Edits to a minibinder against a universal stress protein

An arginine stands out at this site on the target, a universal stress protein. It sits in a strand near the end of the chain, offering its backbone for strand pairing and its charged side chain for a salt bridge. The binder is a miniprotein of 89 residues. All structures and effects on binding here are computed, so they are plausible guesses and not measurements.

Target sequence: MSQKYENIMVAVDGSHEAELAFEKGVNVSLRNGSKLTIVHVIDTRALQSVSTFDAEVYEELQEEAKELLKGYKERAEKVGVQNIATVVEMGNPKVLLANDIPSKEGVDLIMVGATGLNAFERLMVGSSSEYILRHAKVDLLVVRDKDKTM

Starting binder: DDYDFYPYIELLIFKDKKTAKEYAEKKKKYVKKMRKDFKEEGDKRVMYSALFPNKNIVGEFEIYGLTKKNVEDIIKALQGDDAEDEILD

Structure prediction before any mutation:
Amino acid sequence: MSQKYENIMVAVDGSHEAELAFEKGVNVSLRNGSKLTIVHVIDTRALQSVSTFDAEVYEELQEEAKELLKGYKERAEKVGVQNIATVVEMGNPKVLLANDIPSKEGVDLIMVGATGLNAFERLMVGSSSEYILRHAKVDLLVVRDKDKTM
Amino acid sequence: DDYDFYPYIELLIFKDKKTAKEYAEKKKKYVKKMRKDFKEEGDKRVMYSALFPNKNIVGEFEIYGLTKKNVEDIIKALQGDDAEDEILD
């Protein structure tokens, strides 16, 4: 059976390795005609540990994330990717990136930089309750820069 | 629980093709040994390493139930039809 990536997701977090993962995702989309879903998760776990989190701060974080993704979408459009979605979610990256967003968007490939690998640690350690990606035929691709000078 | 960790694909980006090739050659013996050990110990994990001949990239695969053909198909999907590769097994 031939492996074919028709709907790919790239998680961006501002790191160098996430930028490399984005660039690879664009190239894969161009080669295969894949839908490209660009995802940013606002990790609210640290914010929830401070006593209050008001709606104005919430809205500002979402607007900043939308502007970030707008930039990525424009970059992908400029080089010819034709089917692009952007997704901003707020919450726990481990749940959102490993389960919720891939399931909702129907992706068959998740791409992250090595700094984003922690969101998948439960899947890497064999938790049966968190093992949806494996059984939904979703591959995880991690991009690591071995040069480390960038 | 049948698994201690889940398989994934890792793309290692090097500064140039020479450095990627040196890494791949060092990993060739290790990957071959690990694949033999997994099989002899009843571990269902399969490990492959692939050098992308005209690139500074090494792909490493640690995935349950993969065949060499599966890995070739994944590389084709990631690198395109005109990519040349060498699977280190």

In the starting model, the binder's first strand pairs with the target's backbone from Leu140 to Lys146, and its second helix rests by target Tyr5, Lys24 and Asn32. This design is the current lead. Every edit is to the binder.

Trial 1 puts tyrosine in place of Ile9, valine in place of Leu12 and glycine in place of Lys15. The modelled interaction gets much weaker. In the current lead, Ile9 packs against target Leu141, Leu12 against target Arg144 and Lys146, and Lys15 against target Asp147. The variant has no reliable placement, so the damage cannot be traced to one edit.

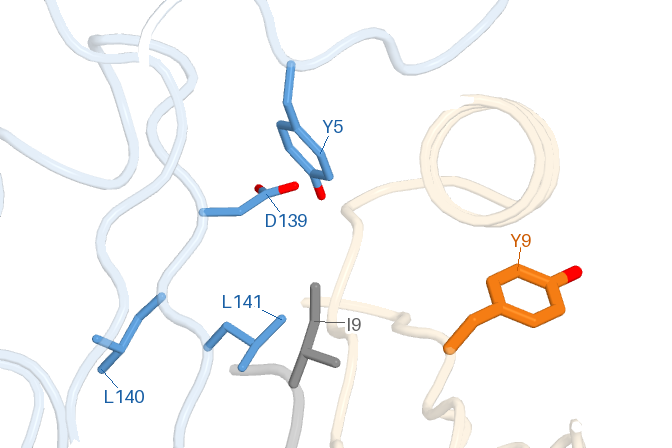
Tyrosine (orange) in place of Ile9 (gray), laid onto the earlier pose, with target Tyr5, Asp139, Leu140 and Leu141 in blue. In every panel, a dashed line is a polar contact in that particular model; the discussion ignores those that don't recur across predictions.

Trial 2 puts phenylalanine in place of each of Tyr6, Leu11 and Leu12, and is predicted to diminish binding sharply. Beforehand, the loop residue Tyr6 lies against target Leu123 and Arg134, and Leu11 against target Lys24 and Leu141. Afterward the pose is too uncertain to read. Adjacent rings may crowd the pairing strand, but no edit is isolated.

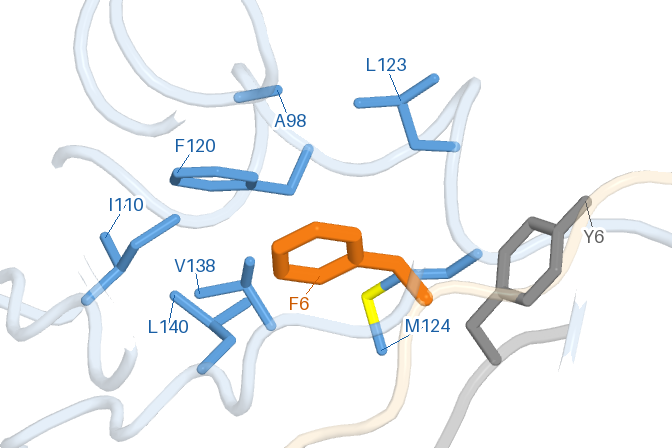
Phenylalanine in place of Tyr6, with target Phe120, Leu123, Met124 and Leu140.

Trial 3 combines arginine in place of Tyr6 with tryptophan in place of both Leu12 and Leu78. The set is computed to be strongly unfavorable. Leu78, on the second helix, originally nestles against target Tyr5 and Leu141. Added bulk on both strand and helix could spoil the fit, though the variant yields no trustworthy complex in which to check.

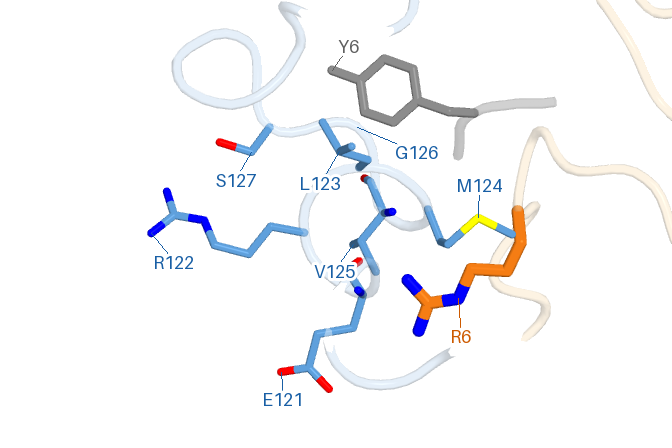
Arginine in place of Tyr6, laid onto the earlier pose, with target Glu121 through Ser127.

Trial 4 tests methionine in place of Tyr6, and predicted binding holds steady. The flexible side chain leaves target Leu123 and Arg134 for the hydrophobic target residues Phe120, Leu133, Val138 and Leu140. One patch seems about as good as the other, and the starting design remains the current lead.

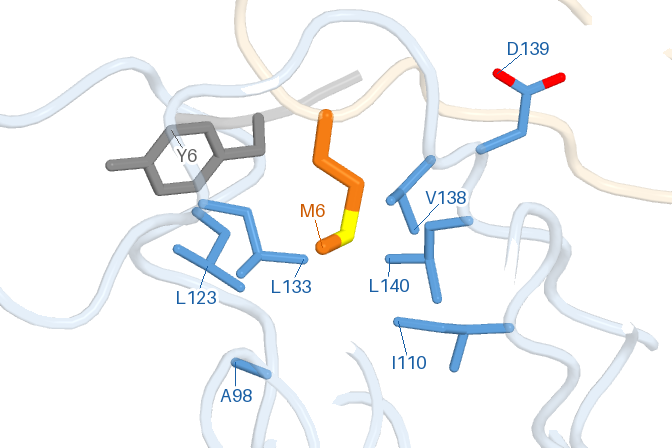
Methionine in place of Tyr6, with the old binder laid onto the new pose near target Leu133, Val138 and Leu140.

Trial 5 brings asparagine in place of Pro7, lysine in place of Asp37 and isoleucine in place of Gly59. The modelled interaction gets stronger. Pro7 only grazes target Tyr131 and Arg134, whereas Asn7 hydrogen-bonds to target Asp139 through side chain and backbone and pairs with the backbone of target Leu140. Proline lacks an amide hydrogen, so replacing it plausibly extends the strand pairing.

The pose shifts, parting binder Leu11 from target Leu141 and binder Ile13 from target Val143. Positions 37, in the first helix, and 59, in the third strand, make no lasting target contact but could contribute through the fold. All three edits enter the current lead.

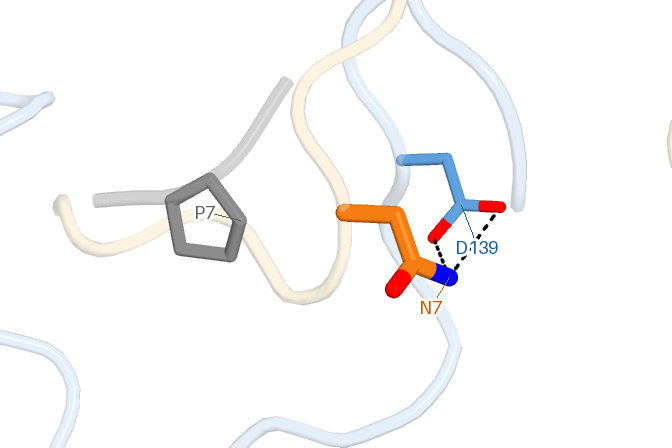
Asparagine in place of Pro7, with the old binder laid onto the new pose beside target Asp139.

Trial 6 uses leucine in place of Asp4, glycine in place of Glu10 and tryptophan in place of Gln79. Together they are computed to be neutral. Position 4 moves from target Tyr131 to target Ala98 and Asn99. Gly10 gives up the salt bridge to target Arg144, while Trp79 trades a hydrogen bond to target Lys24 for packing and adds a backbone bond to target Arg31. Gains may offset losses in the shifted pose, and the edits are dropped.

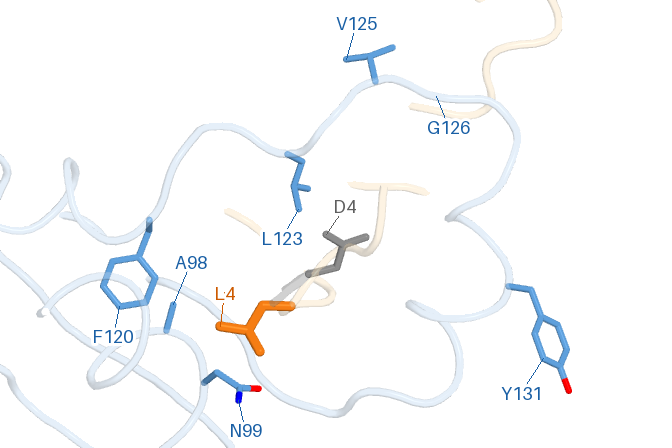
Leucine in place of Asp4, with target Ala98, Asn99 and Tyr131.

Trial 7, tyrosine in place of Asp85, is predicted to boost binding. Neither side chain at this loop position keeps in touch with the target, and binder Leu78 loses its packing against target Leu141. The contacts therefore do not explain the gain. Tyr85 is carried into the current lead.

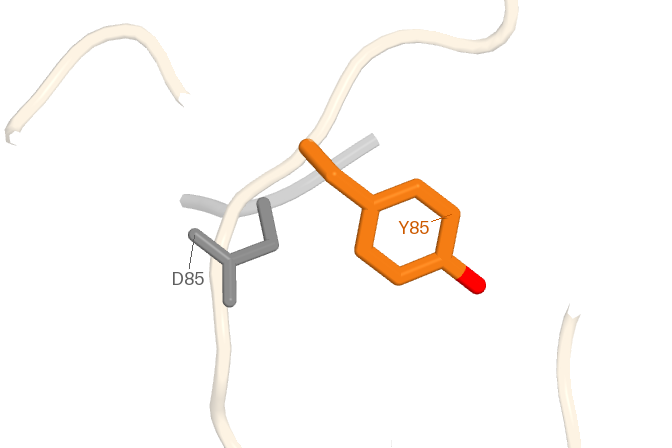
Tyrosine in place of Asp85, with no target residue near enough to draw.

Trial 8 puts glutamate in place of Asp73, leaving the modelled interaction much as it was. In the current lead this helix position has no stable target contact, and the longer acid finds none either. Asp73 stays.

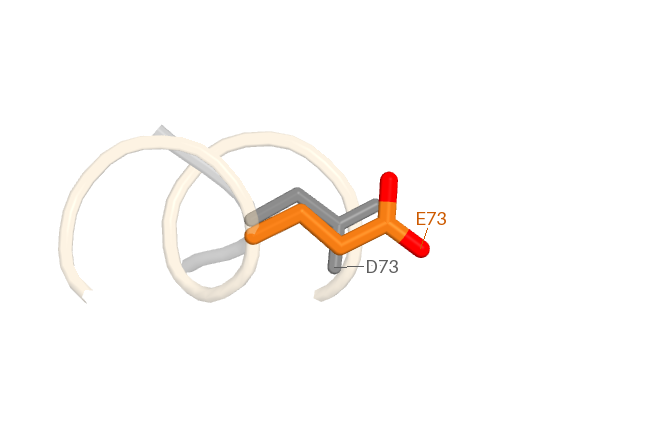
Glutamate in place of Asp73, with no target residue close enough to show.

Trial 9 has glycine in place of Asp4, tyrosine in place of Asn7 and glutamate in place of Tyr23. The combination is computed to be unfavorable. Tyr7 keeps the backbone bonds but loses the side-chain hydrogen bond to target Asp139. Gly4 no longer leans on target Arg134, and position 23, in the first helix, loses a faint touch on target Lys146. New packing of binder Phe5 against target Phe120, Leu123 and Val138 does not compensate. The missing asparagine bond is a plausible cause, although the other edits may share in it.

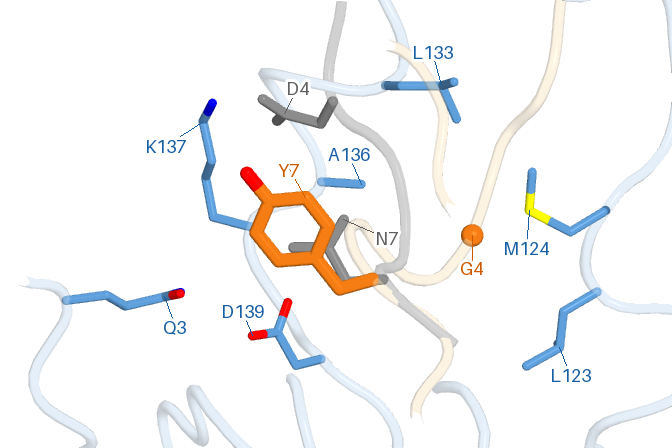
Tyrosine in place of Asn7 and glycine in place of Asp4, with target Ala136, Lys137 and Asp139.

Trial 10, threonine in place of Leu12, makes little difference to predicted binding. Threonine suits strands and lies against target Arg144 and Lys146 as leucine does. Elsewhere, binder Ala77 gains a backbone bond to target Arg31, and binder Leu11 slips off target Lys24. The current lead keeps leucine.

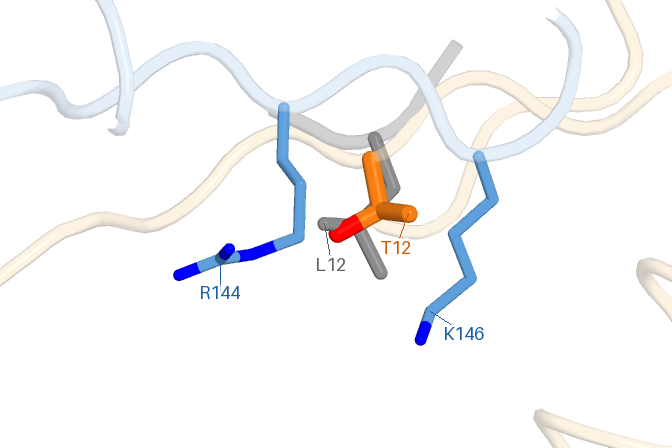
Threonine in place of Leu12, with target Arg144 and Lys146.

Trial 11 sets threonine in place of Asp4, with no clear computed effect. Contact with target Arg134 gives way to a light brush with target Ala136, suggesting that this loop contact contributes little.

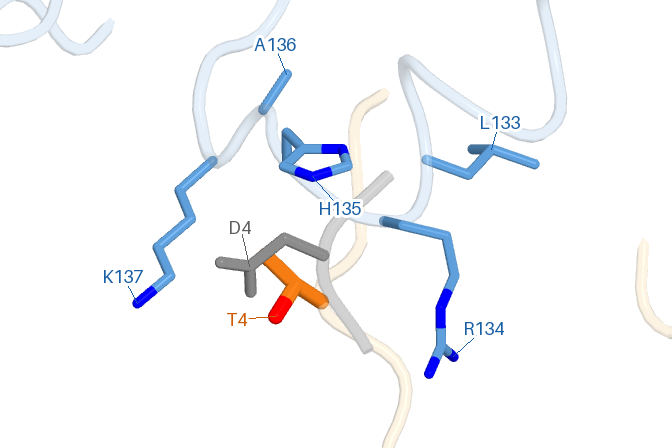
Threonine in place of Asp4, with target Leu133 through Lys137.

Trial 12 tries glutamate in place of Asp4, and the modelled interaction is about as strong as before. The longer side chain stays against target Arg134 and adds a hydrogen bond to its backbone. Competition from water may make that bond worth little. Asp4 is retained.

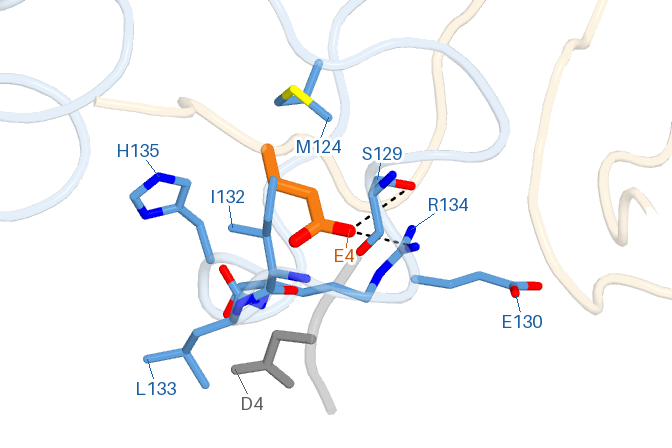
Glutamate in place of Asp4, with the old binder laid onto the new pose near target Leu133, Arg134 and His135.

Trial 13 places aspartate in place of Tyr3, glutamate in place of Leu11 and leucine in place of Ile74. Predicted binding stays level. Glu11 preserves the backbone pairing and forms a salt bridge with target Lys24. Leu74 holds on to target Tyr5 but loses target Lys4, and position 3 has no steady partner either way. The new charge pair may only repay the cost of stripping water from the acid.

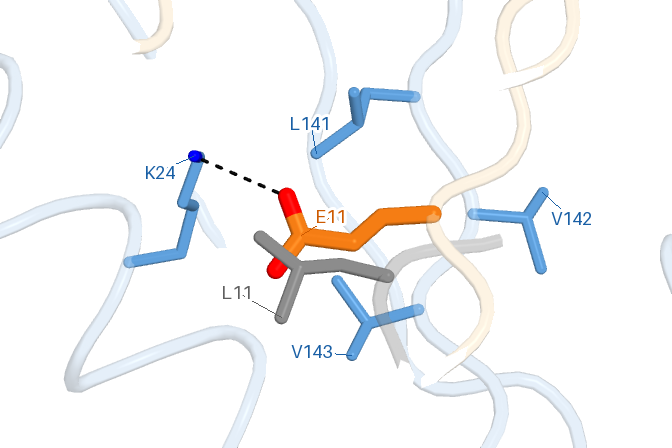
Glutamate in place of Leu11, with target Lys24 and Leu141 through Val143.

Trial 14, phenylalanine in place of Leu11, is computed to be neither favorable nor unfavorable. The ring keeps leucine's contacts with target Lys24 and Val143 and reaches target Leu141, which binder Leu78 also regains. The current lead thus has room for a ring here, hinting that this edit alone does not account for trial 2, though that trial used a different parent.

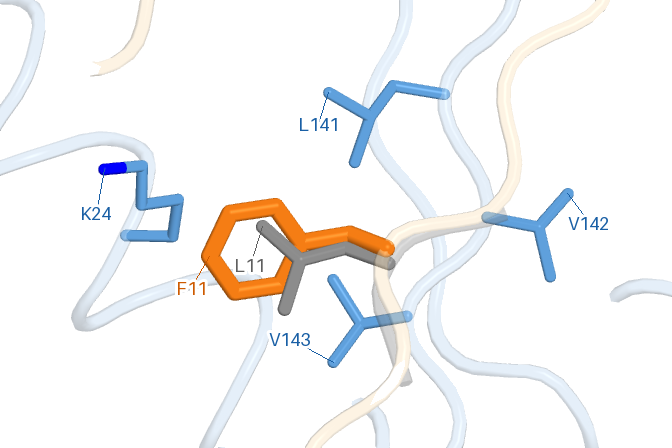
Phenylalanine in place of Leu11, with target Lys24, Leu141 and Val143.

Trial 15 joins glutamate in place of Leu11, threonine in place of Leu12 and histidine in place of Gln79. The modelled interaction is essentially unchanged. Glu11 exchanges packing for a salt bridge to target Lys24, and His79 keeps the hydrogen bond to that lysine while resting against it. Thr12 retains leucine's partners. These positions appear to accept polar side chains, but the current lead stands.

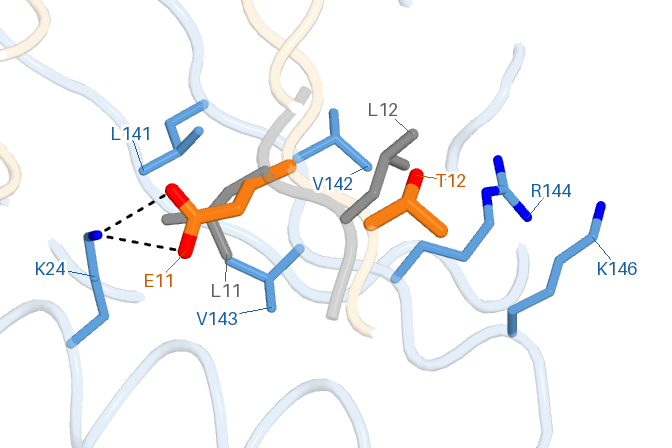
Glutamate in place of Leu11 and threonine in place of Leu12, with target Lys24, Arg144 and Lys146.

Trial 16 takes lysine in place of Leu12, leucine in place of Lys15 and phenylalanine in place of Leu78. These are predicted to diminish binding. Lys12 brings a positive charge close to target Arg144, and Leu15 still meets target Asp147 but without an opposite charge. Phe78 reaches beyond target Tyr5 to target Val28, Leu109 and Leu141, yet the pose shifts and binder positions 78 and 79 lose their hydrogen bonds to target Lys24. Repulsion, a displaced helix or both could be responsible.

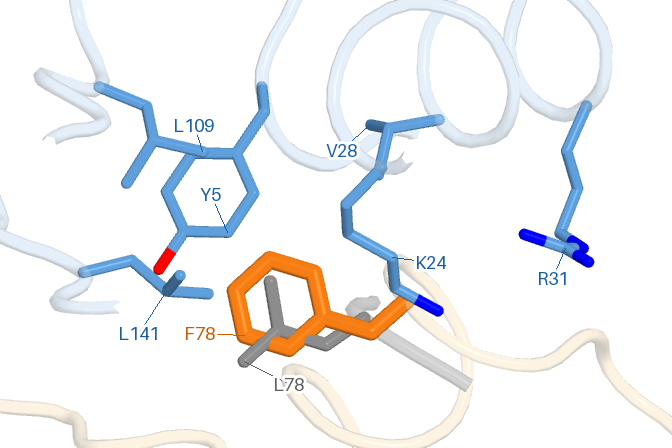
Phenylalanine in place of Leu78, with target Tyr5, Lys24, Val28, Leu109 and Leu141.

Trial 17 puts glutamate in place of Asp4, phenylalanine in place of Ile9 and arginine in place of Lys15, and the computed result is a tie. Phe9 maintains the strand pairing and the contact with target Leu141 while also touching target Asp139. Arg15 adds a salt bridge to target Asp147. Perhaps in balance, Glu4 drifts from target Arg134 and binder Ile74 leaves target Tyr5. None of the edits is kept.

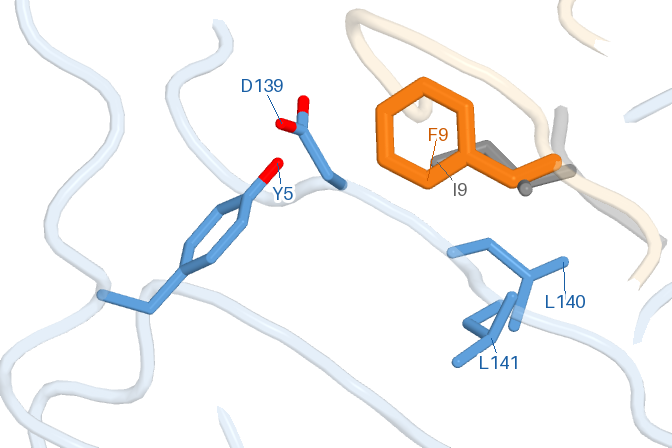
Phenylalanine in place of Ile9, with target Tyr5, Asp139, Leu140 and Leu141.

Trial 18 has tyrosine in place of Asp2, isoleucine in place of Tyr8 and tyrosine in place of Ile13. The modelled interaction gets neither stronger nor weaker. Tyr8 spreads over target Leu117, Met124, Leu140 and Val142, while Ile8 merely skims target Leu140. As the pose shifts, Tyr2 settles on target Tyr131, and Tyr13 touches target Val143 as well as Leu20, possibly making up the loss.

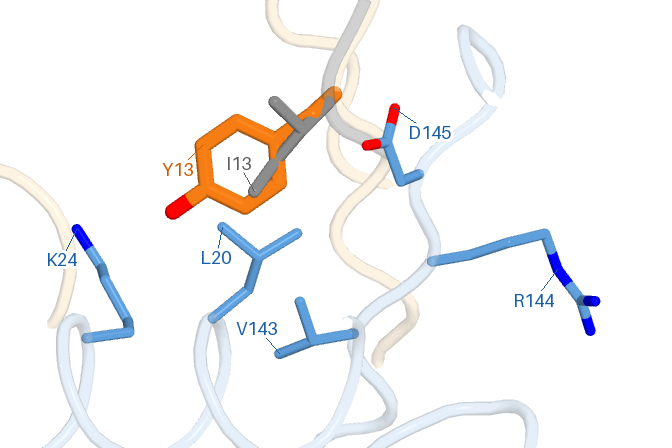
Tyrosine in place of Ile13, with target Leu20, Lys24 and Val143.

The best design overall is the variant from trial 7, which carries Asn7, Lys37, Ile59 and Tyr85. Its modelled interaction is much stronger than that of the start, and its interface is predicted with confidence.

Final binder: DDYDFYNYIELLIFKDKKTAKEYAEKKKKYVKKMRKKFKEEGDKRVMYSALFPNKNIVIEFEIYGLTKKNVEDIIKALQGDDAEYEILD

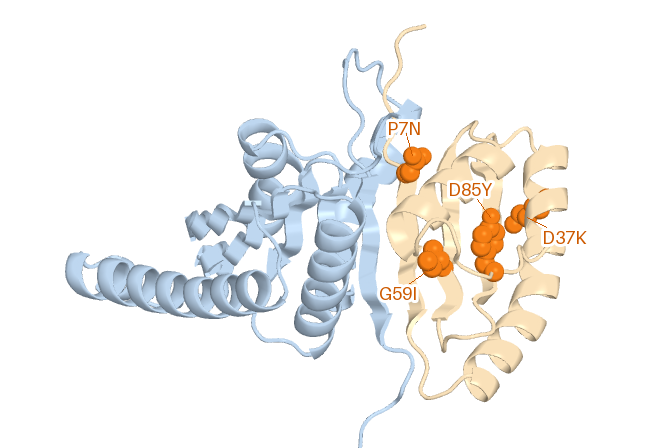
The whole final complex, with the target pale blue, the binder pale orange and side chains that differ from the start as orange spheres.

The predictions favor a binder strand that pairs through positions 7, 9, 11 and 13 with the backbone of target Leu140, Val142, Arg144 and Lys146. Position 7 does best with asparagine, which can hydrogen-bond to target Asp139, though it is never edited alone. Hydrophobic side chains at positions 8, 9 and 13 cover target Leu140, Leu141 and Leu20, respectively. Position 11 accepts leucine, phenylalanine or glutamate beside target Lys24, and position 12 accepts leucine or threonine. An acid at 10 and a base at 15 complement target Arg144 and Asp147, without being shown to be essential.

On the binder's second helix, the predictions favor keeping Leu78 against target Tyr5, with position 79 free to hydrogen-bond to or lean on target Lys24. Binder Tyr85 helps for reasons the contacts do not reveal. The features to avoid are all inferred from combined edits: proline or tyrosine at 7, positive charge at 12 beside target Arg144, and large rings at 12 or 78.